# Reading a minibinder interface on an AcrR-family regulator

The target is a DNA-binding transcriptional regulator of the AcrR family from Acinetobacter. Its binding site spans several helices and the loops between them, where arginines and lysines accompany a less polar patch of alanine, tyrosine and proline.

Target sequence: MNKKKIAKTETGMNPPKQSRTHRRVMQVIQTAEKLLVKMGLESISIPEIANASNIPRASIYQFFPTKYDLLHHMAQLHLQKLVSLLKEAGLNVIREHPHESMAAYGRMVAAAVIETTAKFYNESAVARLLILSGPLNRQVYLRHQMELKQFSQDLRDALKAIRVDDYLPQQPDSMLIIIEMIFTCMKHGYYTEDRISERICEEAYRLATAYLNALKEDQFSLKAQRAATTQSETKNQSNQLLLTYN

Starting minibinder, 73 residues long: SAFAKMSPEDQKTYLDNLRFLRTLLGRDGEPVSFDDLSDDEMDAFWQKLSPAGRKRFKAALAFLDEHEEVAAE

This is the structural model for those sequences.
């Protein structure tokens, strides 16, 4: 099968067949995005997409056996694009502001992530419909979480030199919790206002920085408690040694 | 036609795939084309397939699409 299809596709070659398949998948996605804005999530259908794209339903089912498989794939593409933009925005802050404290990086990165996220959703009705309307199913939810978890790890890696793990616990993953709080504010803005307002962005920033400050204070308290315990233990051992040697 | 130019082995595979798809999508013993299915019916069908059945379904569609006869289904 594979060698025979390879020999036939181009006038018998794989690259022309793979190129045609890629073009068809992209055409299906582009058509679906236009129809999604026009019709909404509930009304869009594979028959309508096939008709509008002039791609047979059977060809669509080869790649997307159900409407939900297509919508899930589209959601993932938009989420990957957003996460790529967030990574660039966060890393640019770190690169452009060397030698800042963890608290300063926290505030600046949070602001950059919020601004980039709000712009992304305000500029894309498709992204709002696919991502901010809530997960289509558990599989979509889990893939969303995987992308955000990878972004959280990328930020931790970029901040490793200033020992971000000393300030932001990994259990539970506080960095990811901040990212999810920001996402929740975006969902709220979309659901209540059909856009992400500056006021919603201000609330996201307030929540993110308040949580960062609370974590910083907890780490101060934990360090002070460990220092006091070590000092007390050293004193007790010294006292015990004096008593023993008499 | 594209079918007539296939090798005998490919012609058999093509017809086997068409029969497989029509039978698999059929209801109460009646073959059904994709044009007759709603999105909900297609989702229900897909949910009932085993992992092996899903793989076979996609392979059949990939073969038919390569030979540009998939639109008839």
């Amino acid at each position: 099968m594979n060698k025979k299809k390879i020999a036939k596709t181009e006038t018998g070659m794989n690259p022309p067949k793979q190129s045609r398949t890629h073009r068809r998948v992209m055409q299906v996605i582009q058509t679906a995005e236009k129809l999604l804005v026009k019709m909404g999530l509930e009304s869009i259908s594979i028959p309508e997409i096939a008709n509008a794209s002039n791609i047979p339903r059977a060809s669509i089912y080869q790649f997307f056996p159900t409407k939900y498989d297509l919508l899930h794939h589209m959601a993932q593409l938009h989420l990957q694009k957003l996460v790529s933009l967030l990574k660039e925005a966060g890393l640019n802050v770190i690169r452009e502001h060397p030698h800042e404290s963890m608290a300063a990086y926290g505030r600046m990165v949070a602001a950059a992530v919020i601004e980039t996220t709000a712009k992304f959703y305000n500029e894309s009705a498709v992204a709002r419909l696919l991502i901010l309307s809530g997960p289509l199913n558990r599989q979509v939810y889990l893939r969303h979480q995987m992308e955000l978890k990878q972004f959280s790890q990328d930020l931790r890696d970029a901040l490793k030199a200033i020992r971000v793990d000393d300030y932001l616990p990994q259990q539970p993953d506080s960095m990811l919790i901040i990212i999810e709080m920001i996402f929740t504010c975006m969902k709220h803005g979309y659901y209540t206002e059909d856009r992400i307002s500056e006021r919603i962005c201000e609330e996201a920033y307030r929540l993110a920085t308040a949580y960062l400050n609370a974590l910083k204070e907890d780490q101060f308290s934990l360090k002070a408690q460990r220092a006091a315990t070590t000092q007390s233990e050293t004193k007790n051992q010294s006292n015990q040694l004096l008593l023993t040697y008499n | 036609s594209a079918f007539a130019k296939m090798s005998p082995e490919d012609q058999k595979t093509y017809l086997d795939n068409l029969r497989f798809l029509r039978t698999l999508l059929g209801r109460d013993g009646e073959p059904v084309s994709f044009d007759d299915l709603s999105d909900d019916e297609m989702d229900a069908f897909w949910q009932k397939l085993s992992p092996a059945g899903r793989k076979r379904f996609k392979a059949a569609l990939a073969f038919l699409d390569e030979h540009e006869e998939v639109a008839a289904e």

Both the structures and the binding outcomes described here are computed, not measured.

In the starting model, a binder loop carrying Phe34 and Leu37 runs past target Arg57. The binder's second helix presents Asp39, Met42, Asp43 and Trp46, and its third presents Lys58, Leu61, Ala62, Asp65 and Glu66. Each mutant is made from, and compared with, the best design so far, called the baseline. Replacements are always in the binder.

## The loop and the two contacting helices

The first mutant changes aspartate 39 to phenylalanine. Asp39 rests against target Ser45, Ile46 and Lys67 and hydrogen-bonds to the Ile46 backbone. The predicted effect is strongly negative, and the binder can no longer be placed reliably on the target. A small carboxylate suits a backbone NH with a lysine nearby, so the likely problem is a bulky ring that offers neither a comparable acceptor nor a negative charge.

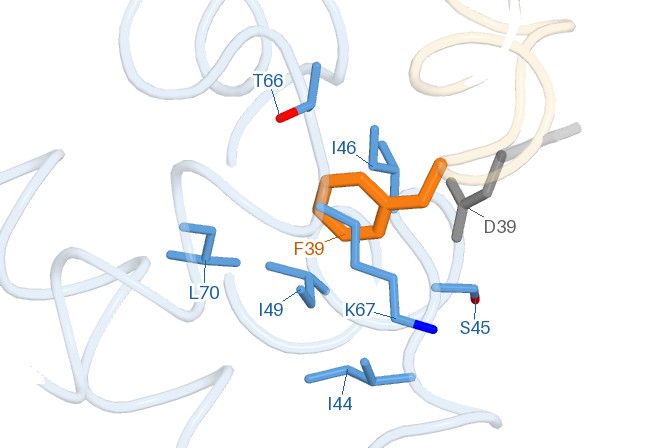
Aspartate 39 to phenylalanine, with the old side chain in gray, the new one in orange, and target residues including Ser45, Ile46 and Lys67 in blue. Each close-up shows one of several predicted models, with close polar atoms joined by dashes; only those that persist from model to model count as bonds in the text.

The next mutant combines phenylalanine 34 to tyrosine, leucine 37 to aspartate and aspartate 39 to tyrosine. Both loop residues hydrogen-bond through their backbones to target Arg57, Phe34 also lies against target Ala58 and Tyr61, and Asp39 holds the target's Ile46 backbone. This design scores far below the baseline and yields no trustworthy complex. Losing Asp39 may be enough to explain that, but the loop replacements cannot be judged separately.

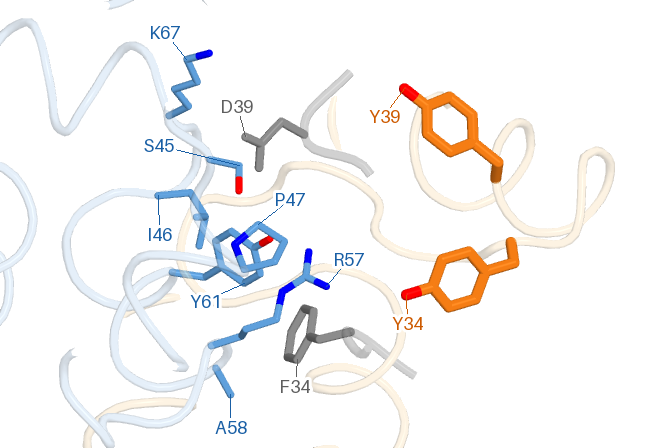
Phenylalanine 34 to tyrosine and aspartate 39 to tyrosine, overlaid on the earlier design's pose near target Ile46, Arg57, Tyr61 and Lys67.

On the third helix, aspartate 65 to tyrosine replaces a residue that forms a salt bridge with target Arg24 and hydrogen bonds with target Ser59 and Gln62. The mutant is expected to be a weaker binder. Its new contacts are uncertain, but a neutral phenol probably cannot stand in for a charge paired with arginine.

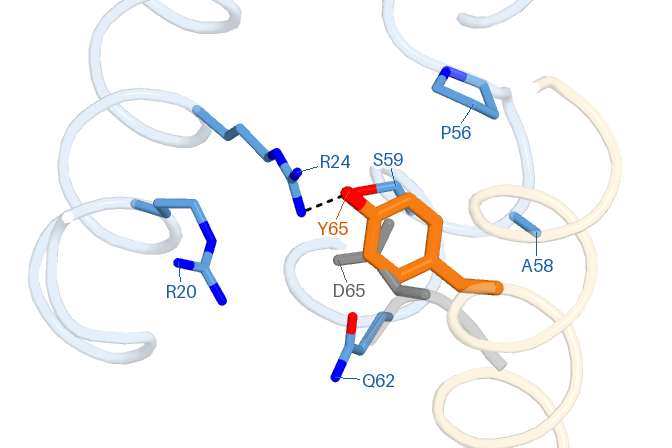
Aspartate 65 to tyrosine, near target Arg20, Arg24, Ser59 and Gln62.

Leucine 37 to valine, aspartate 43 to glutamate and phenylalanine 57 to leucine arrive together. The Leu37 backbone bonds to target Arg57, Asp43 touches target Thr66 and Tyr68, and binder Phe57, on the third helix, only grazes target Tyr61. The result is a predicted loss, with no dependable binding geometry. Each replacement keeps its broad chemical character, so altered shape or reach may be responsible, though no single change can be blamed.

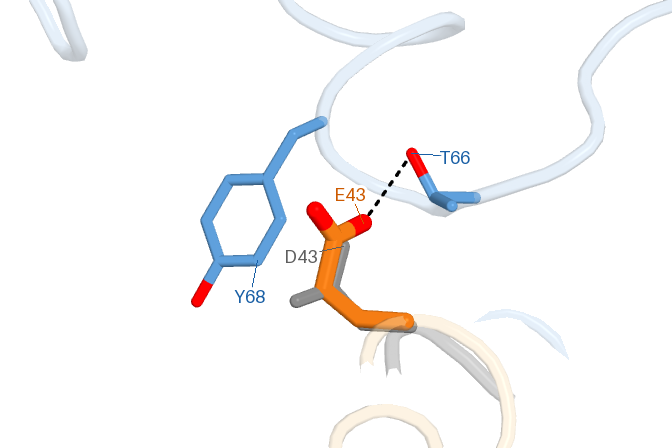
Aspartate 43 to glutamate, beside target Thr66 and Tyr68.

Aspartate 39 to histidine returns to the residue that meets target Ser45, Ile46 and Lys67. The mutant underperforms in silico by a wide margin, and its placement is unresolved. Histidine can form hydrogen bonds, which suggests that polarity alone is insufficient here and that aspartate's size or charge matters.

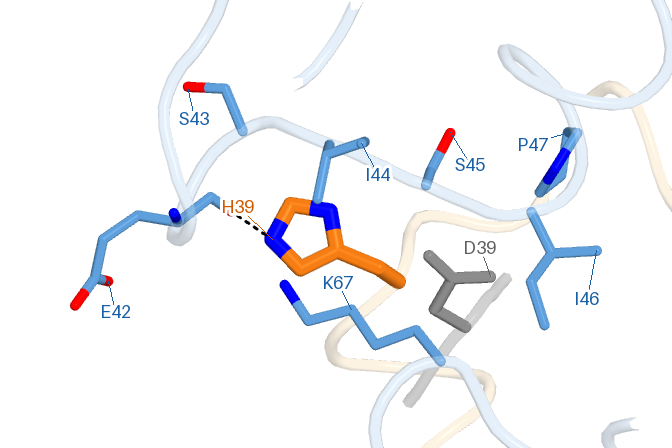
Aspartate 39 to histidine, near target Ser45, Ile46, Pro47 and Lys67.

Further along the second helix, tryptophan 46 to histidine alters the side chain lying against target Pro65 and Thr66. A large predicted loss follows, leaving no reliable contacts to inspect. Proline rings often stack well on aromatic faces, and the smaller, more polar imidazole probably covers this target loop poorly.

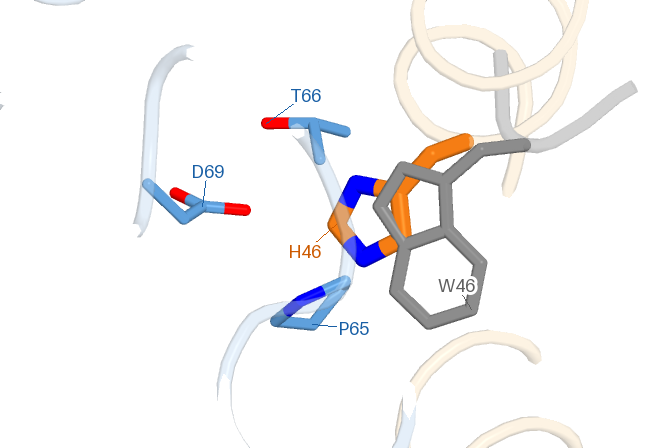
Tryptophan 46 to histidine, beside target Pro65, Thr66 and Asp69.

Aspartate 65 to glutamine puts a longer, neutral amide in place of the acid that engages target Arg24, Ser59 and Gln62. This mutant scores below the baseline, and the model does not settle on a bound arrangement. Glutamine can hydrogen-bond but cannot form a salt bridge, pointing to charge, and perhaps short reach, as the useful property.

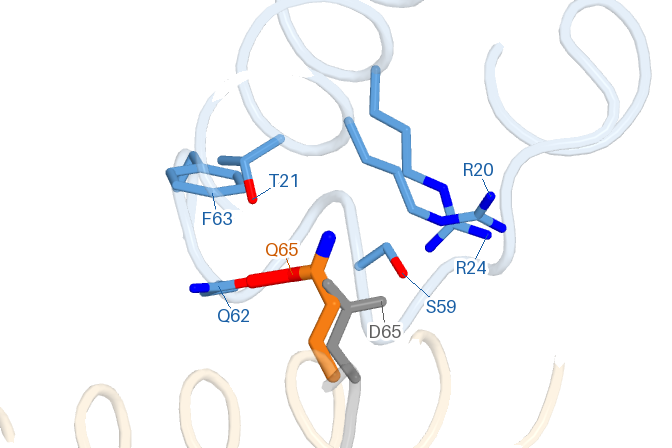
Aspartate 65 to glutamine, among target Arg20, Arg24, Ser59 and Gln62.

Aspartate 39 to arginine reverses the charge next to the target's Ile46 backbone and Lys67. The design is expected to be a much weaker binder, and its position on the target is unclear. Arginine donates hydrogen bonds where aspartate accepts them, and it may also be repelled by the lysine.

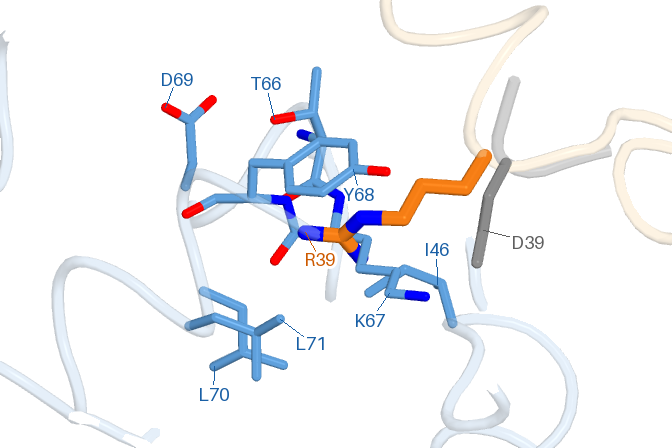
Aspartate 39 to arginine, overlaid on the earlier design's pose near target Ile46, Thr66, Lys67 and Tyr68.

Aspartate 65 to tryptophan brings an indole to the position facing target Arg24, Ser59 and Gln62. The predicted effect is negative, again without a credible complex. Tyrosine, glutamine and tryptophan are all uncharged and larger than aspartate, so a preference for a compact acid would account for all of them.

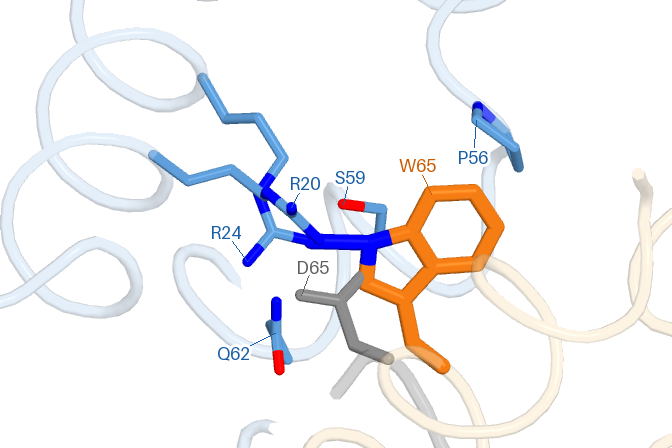
Aspartate 65 to tryptophan, near target Arg20, Arg24, Pro56 and Ser59.

Tryptophan 46 to phenylalanine exchanges one aromatic residue for another against target Pro65 and Thr66. It scores far below the baseline, and its contacts cannot be assigned. Since a nonpolar ring shares histidine's fate, polarity is unlikely to be the whole explanation. The breadth of tryptophan's fused rings seems to matter.

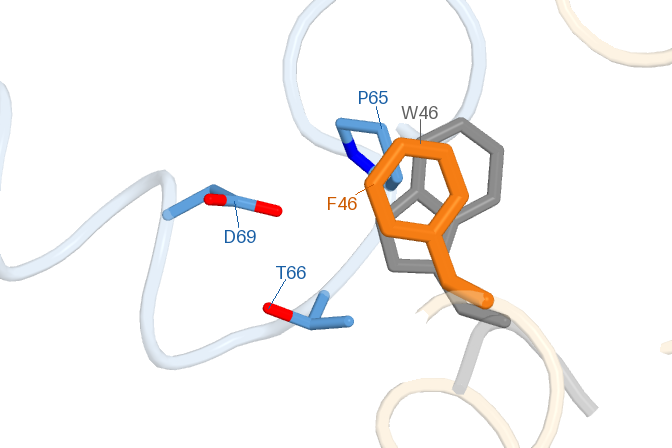
Tryptophan 46 to phenylalanine, with target Pro65, Thr66 and Asp69.

Another mutant joins methionine 42 to isoleucine, aspartate 43 to phenylalanine and lysine 58 to arginine. Met42 touches target Tyr61, Asp43 meets target Thr66 and Tyr68, and Lys58 leans on target Pro65. The predicted loss is large, and no convincing complex emerges. Branching and added bulk might disturb the fit around this target loop, but the individual effects are unknown.

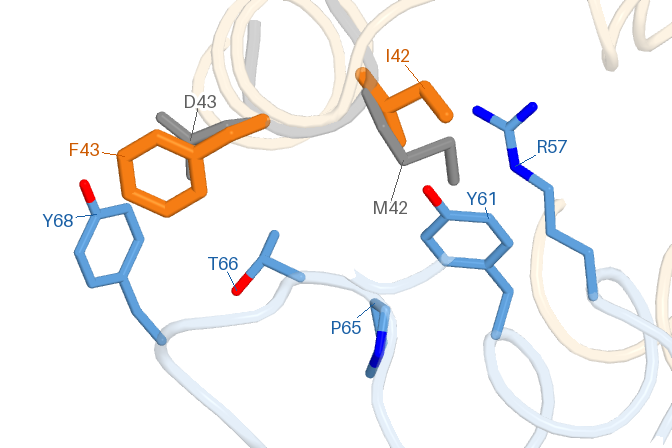
Methionine 42 to isoleucine and aspartate 43 to phenylalanine, near target Tyr61, Pro65, Thr66 and Tyr68.

## The first helix, set back from the interface

Aspartate 16 to glutamate lengthens an acid on the binder's first helix that has no consistent contact with the target. The mutant outperforms the baseline in silico and takes its place. Glu16 has no consistent contact either, but elsewhere binder Glu68 gains a salt bridge with target Arg24. Glutamate generally favors helices more than aspartate does, so an indirect effect through the fold is possible, although the local contacts do not explain the result.

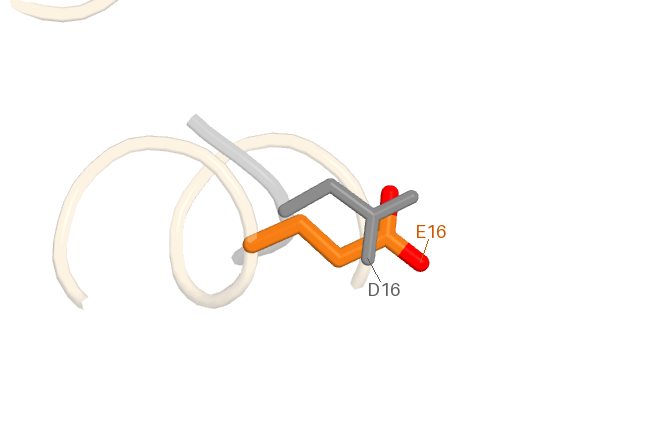
Aspartate 16 to glutamate, with no target residue close enough to be drawn.

## The surface around target Tyr61 and Gln62

With Glu16 in place, the next replacement is phenylalanine 34 to isoleucine. The Phe34 ring contacts target Ala58 and Tyr61, while its backbone bonds to target Arg57. The predicted effect is positive, and Ile34 joins the baseline. It keeps the Tyr61 contact but gives up the others, so the improvement does not come from touching more residues at this position. A compact, branched side chain may simply seat the loop better.

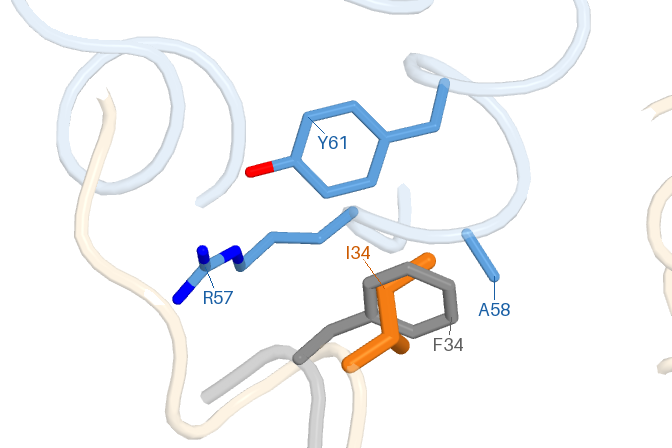
Phenylalanine 34 to isoleucine, beside target Arg57, Ala58 and Tyr61.

Methionine 42 to tryptophan, tryptophan 46 to valine and leucine 61 to glutamate are then made together. Met42 contacts target Tyr61, Trp46 covers target Pro65 and Thr66, and binder Leu61 nestles against target Ala58, Tyr61 and Gln62. This design is expected to be a far weaker binder, and it has no well-defined bound position. Removing Trp46 fits the earlier losses there, while crowding at position 42 and partial burial of a charge at position 61 could also contribute.

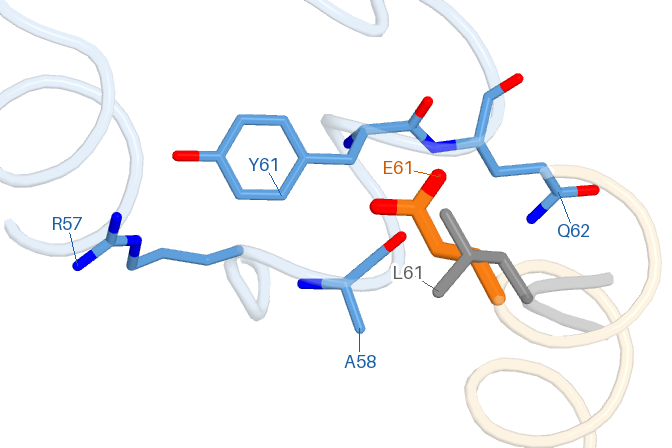
Leucine 61 to glutamate, overlaid on the earlier design's pose near target Arg57, Ala58, Tyr61 and Gln62.

Alanine 62 to threonine enlarges a third-helix residue that touches target Gln62. The mutant scores below the baseline. Thr62 retains that contact and adds a hydrogen bond to the same glutamine, but a salt bridge that the baseline now makes between binder Glu68 and target Arg20 disappears. Threonine's branching may nudge the helix, illustrating how a new local bond can come at a cost elsewhere.

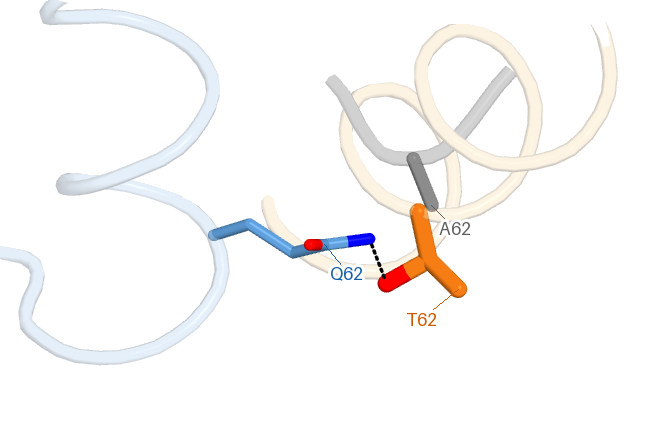
Alanine 62 to threonine, next to target Gln62.

A further mutant combines aspartate 35 to asparagine, leucine 37 to isoleucine and leucine 61 to methionine. In the baseline, both loop residues bond through their backbones to target Arg57, and Leu61 sits against target Ala58, Tyr61 and Gln62. The outcome is a predicted gain, and all three replacements are kept.

Those contacts persist, while binder Ile37 and Phe57 now press against target Tyr61 and binder Leu64 reaches target Ala58. In exchange, binder Asp43 leaves target Thr66, and binder Asp65 loses its hydrogen bond to target Gln62. Fuller nonpolar packing plausibly outweighs these losses, but the credit belongs to the combination.

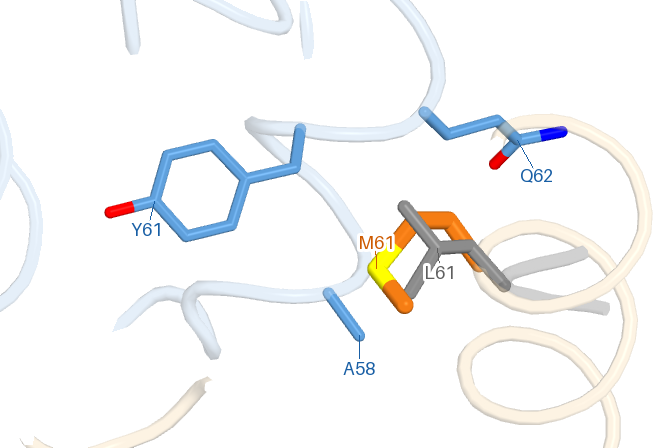
Leucine 61 to methionine, against target Ala58, Tyr61 and Gln62.

## The interface as a whole

The best design carries aspartate 16 to glutamate, phenylalanine 34 to isoleucine, aspartate 35 to asparagine, leucine 37 to isoleucine and leucine 61 to methionine. It is expected to be a much stronger binder than the starting design, and its interface is modelled with confidence.

Final sequence: SAFAKMSPEDQKTYLENLRFLRTLLGRDGEPVSINDISDDEMDAFWQKLSPAGRKRFKAAMAFLDEHEEVAAE

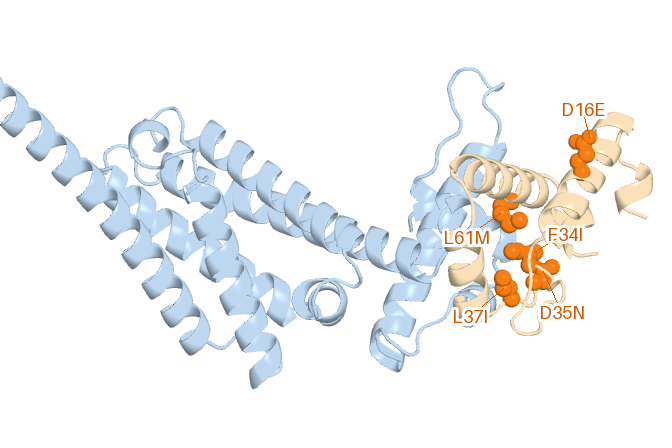
The whole final complex, with the target in pale blue, the binder in pale orange and side chains that differ from the start as orange spheres.

The predictions favor a nonpolar cluster around target Tyr61 and Ala58, supplied by binder Ile34, Ile37, Met42, Phe57, Met61 and Leu64. Beside it, the binder backbone at positions 35 and 37 hydrogen-bonds to target Arg57. They also favor a short acid at binder position 39 for the target's Ile46 backbone, and tryptophan at position 46 to cover target Pro65 and Thr66. Every replacement tried at those two positions comes with a large predicted loss.

Along the target's basic helix, the models favor acids: binder Asp65 and Glu68 pair with target Arg20 and Arg24, and binder Glu66 with target Lys17. In the binder, they argue against bulky or positive residues at 39, smaller side chains at 46, larger neutral ones at 65, and threonine in place of the small alanine at 62. Acids at positions 37 and 61 also look unpromising, though that evidence comes only from combined replacements.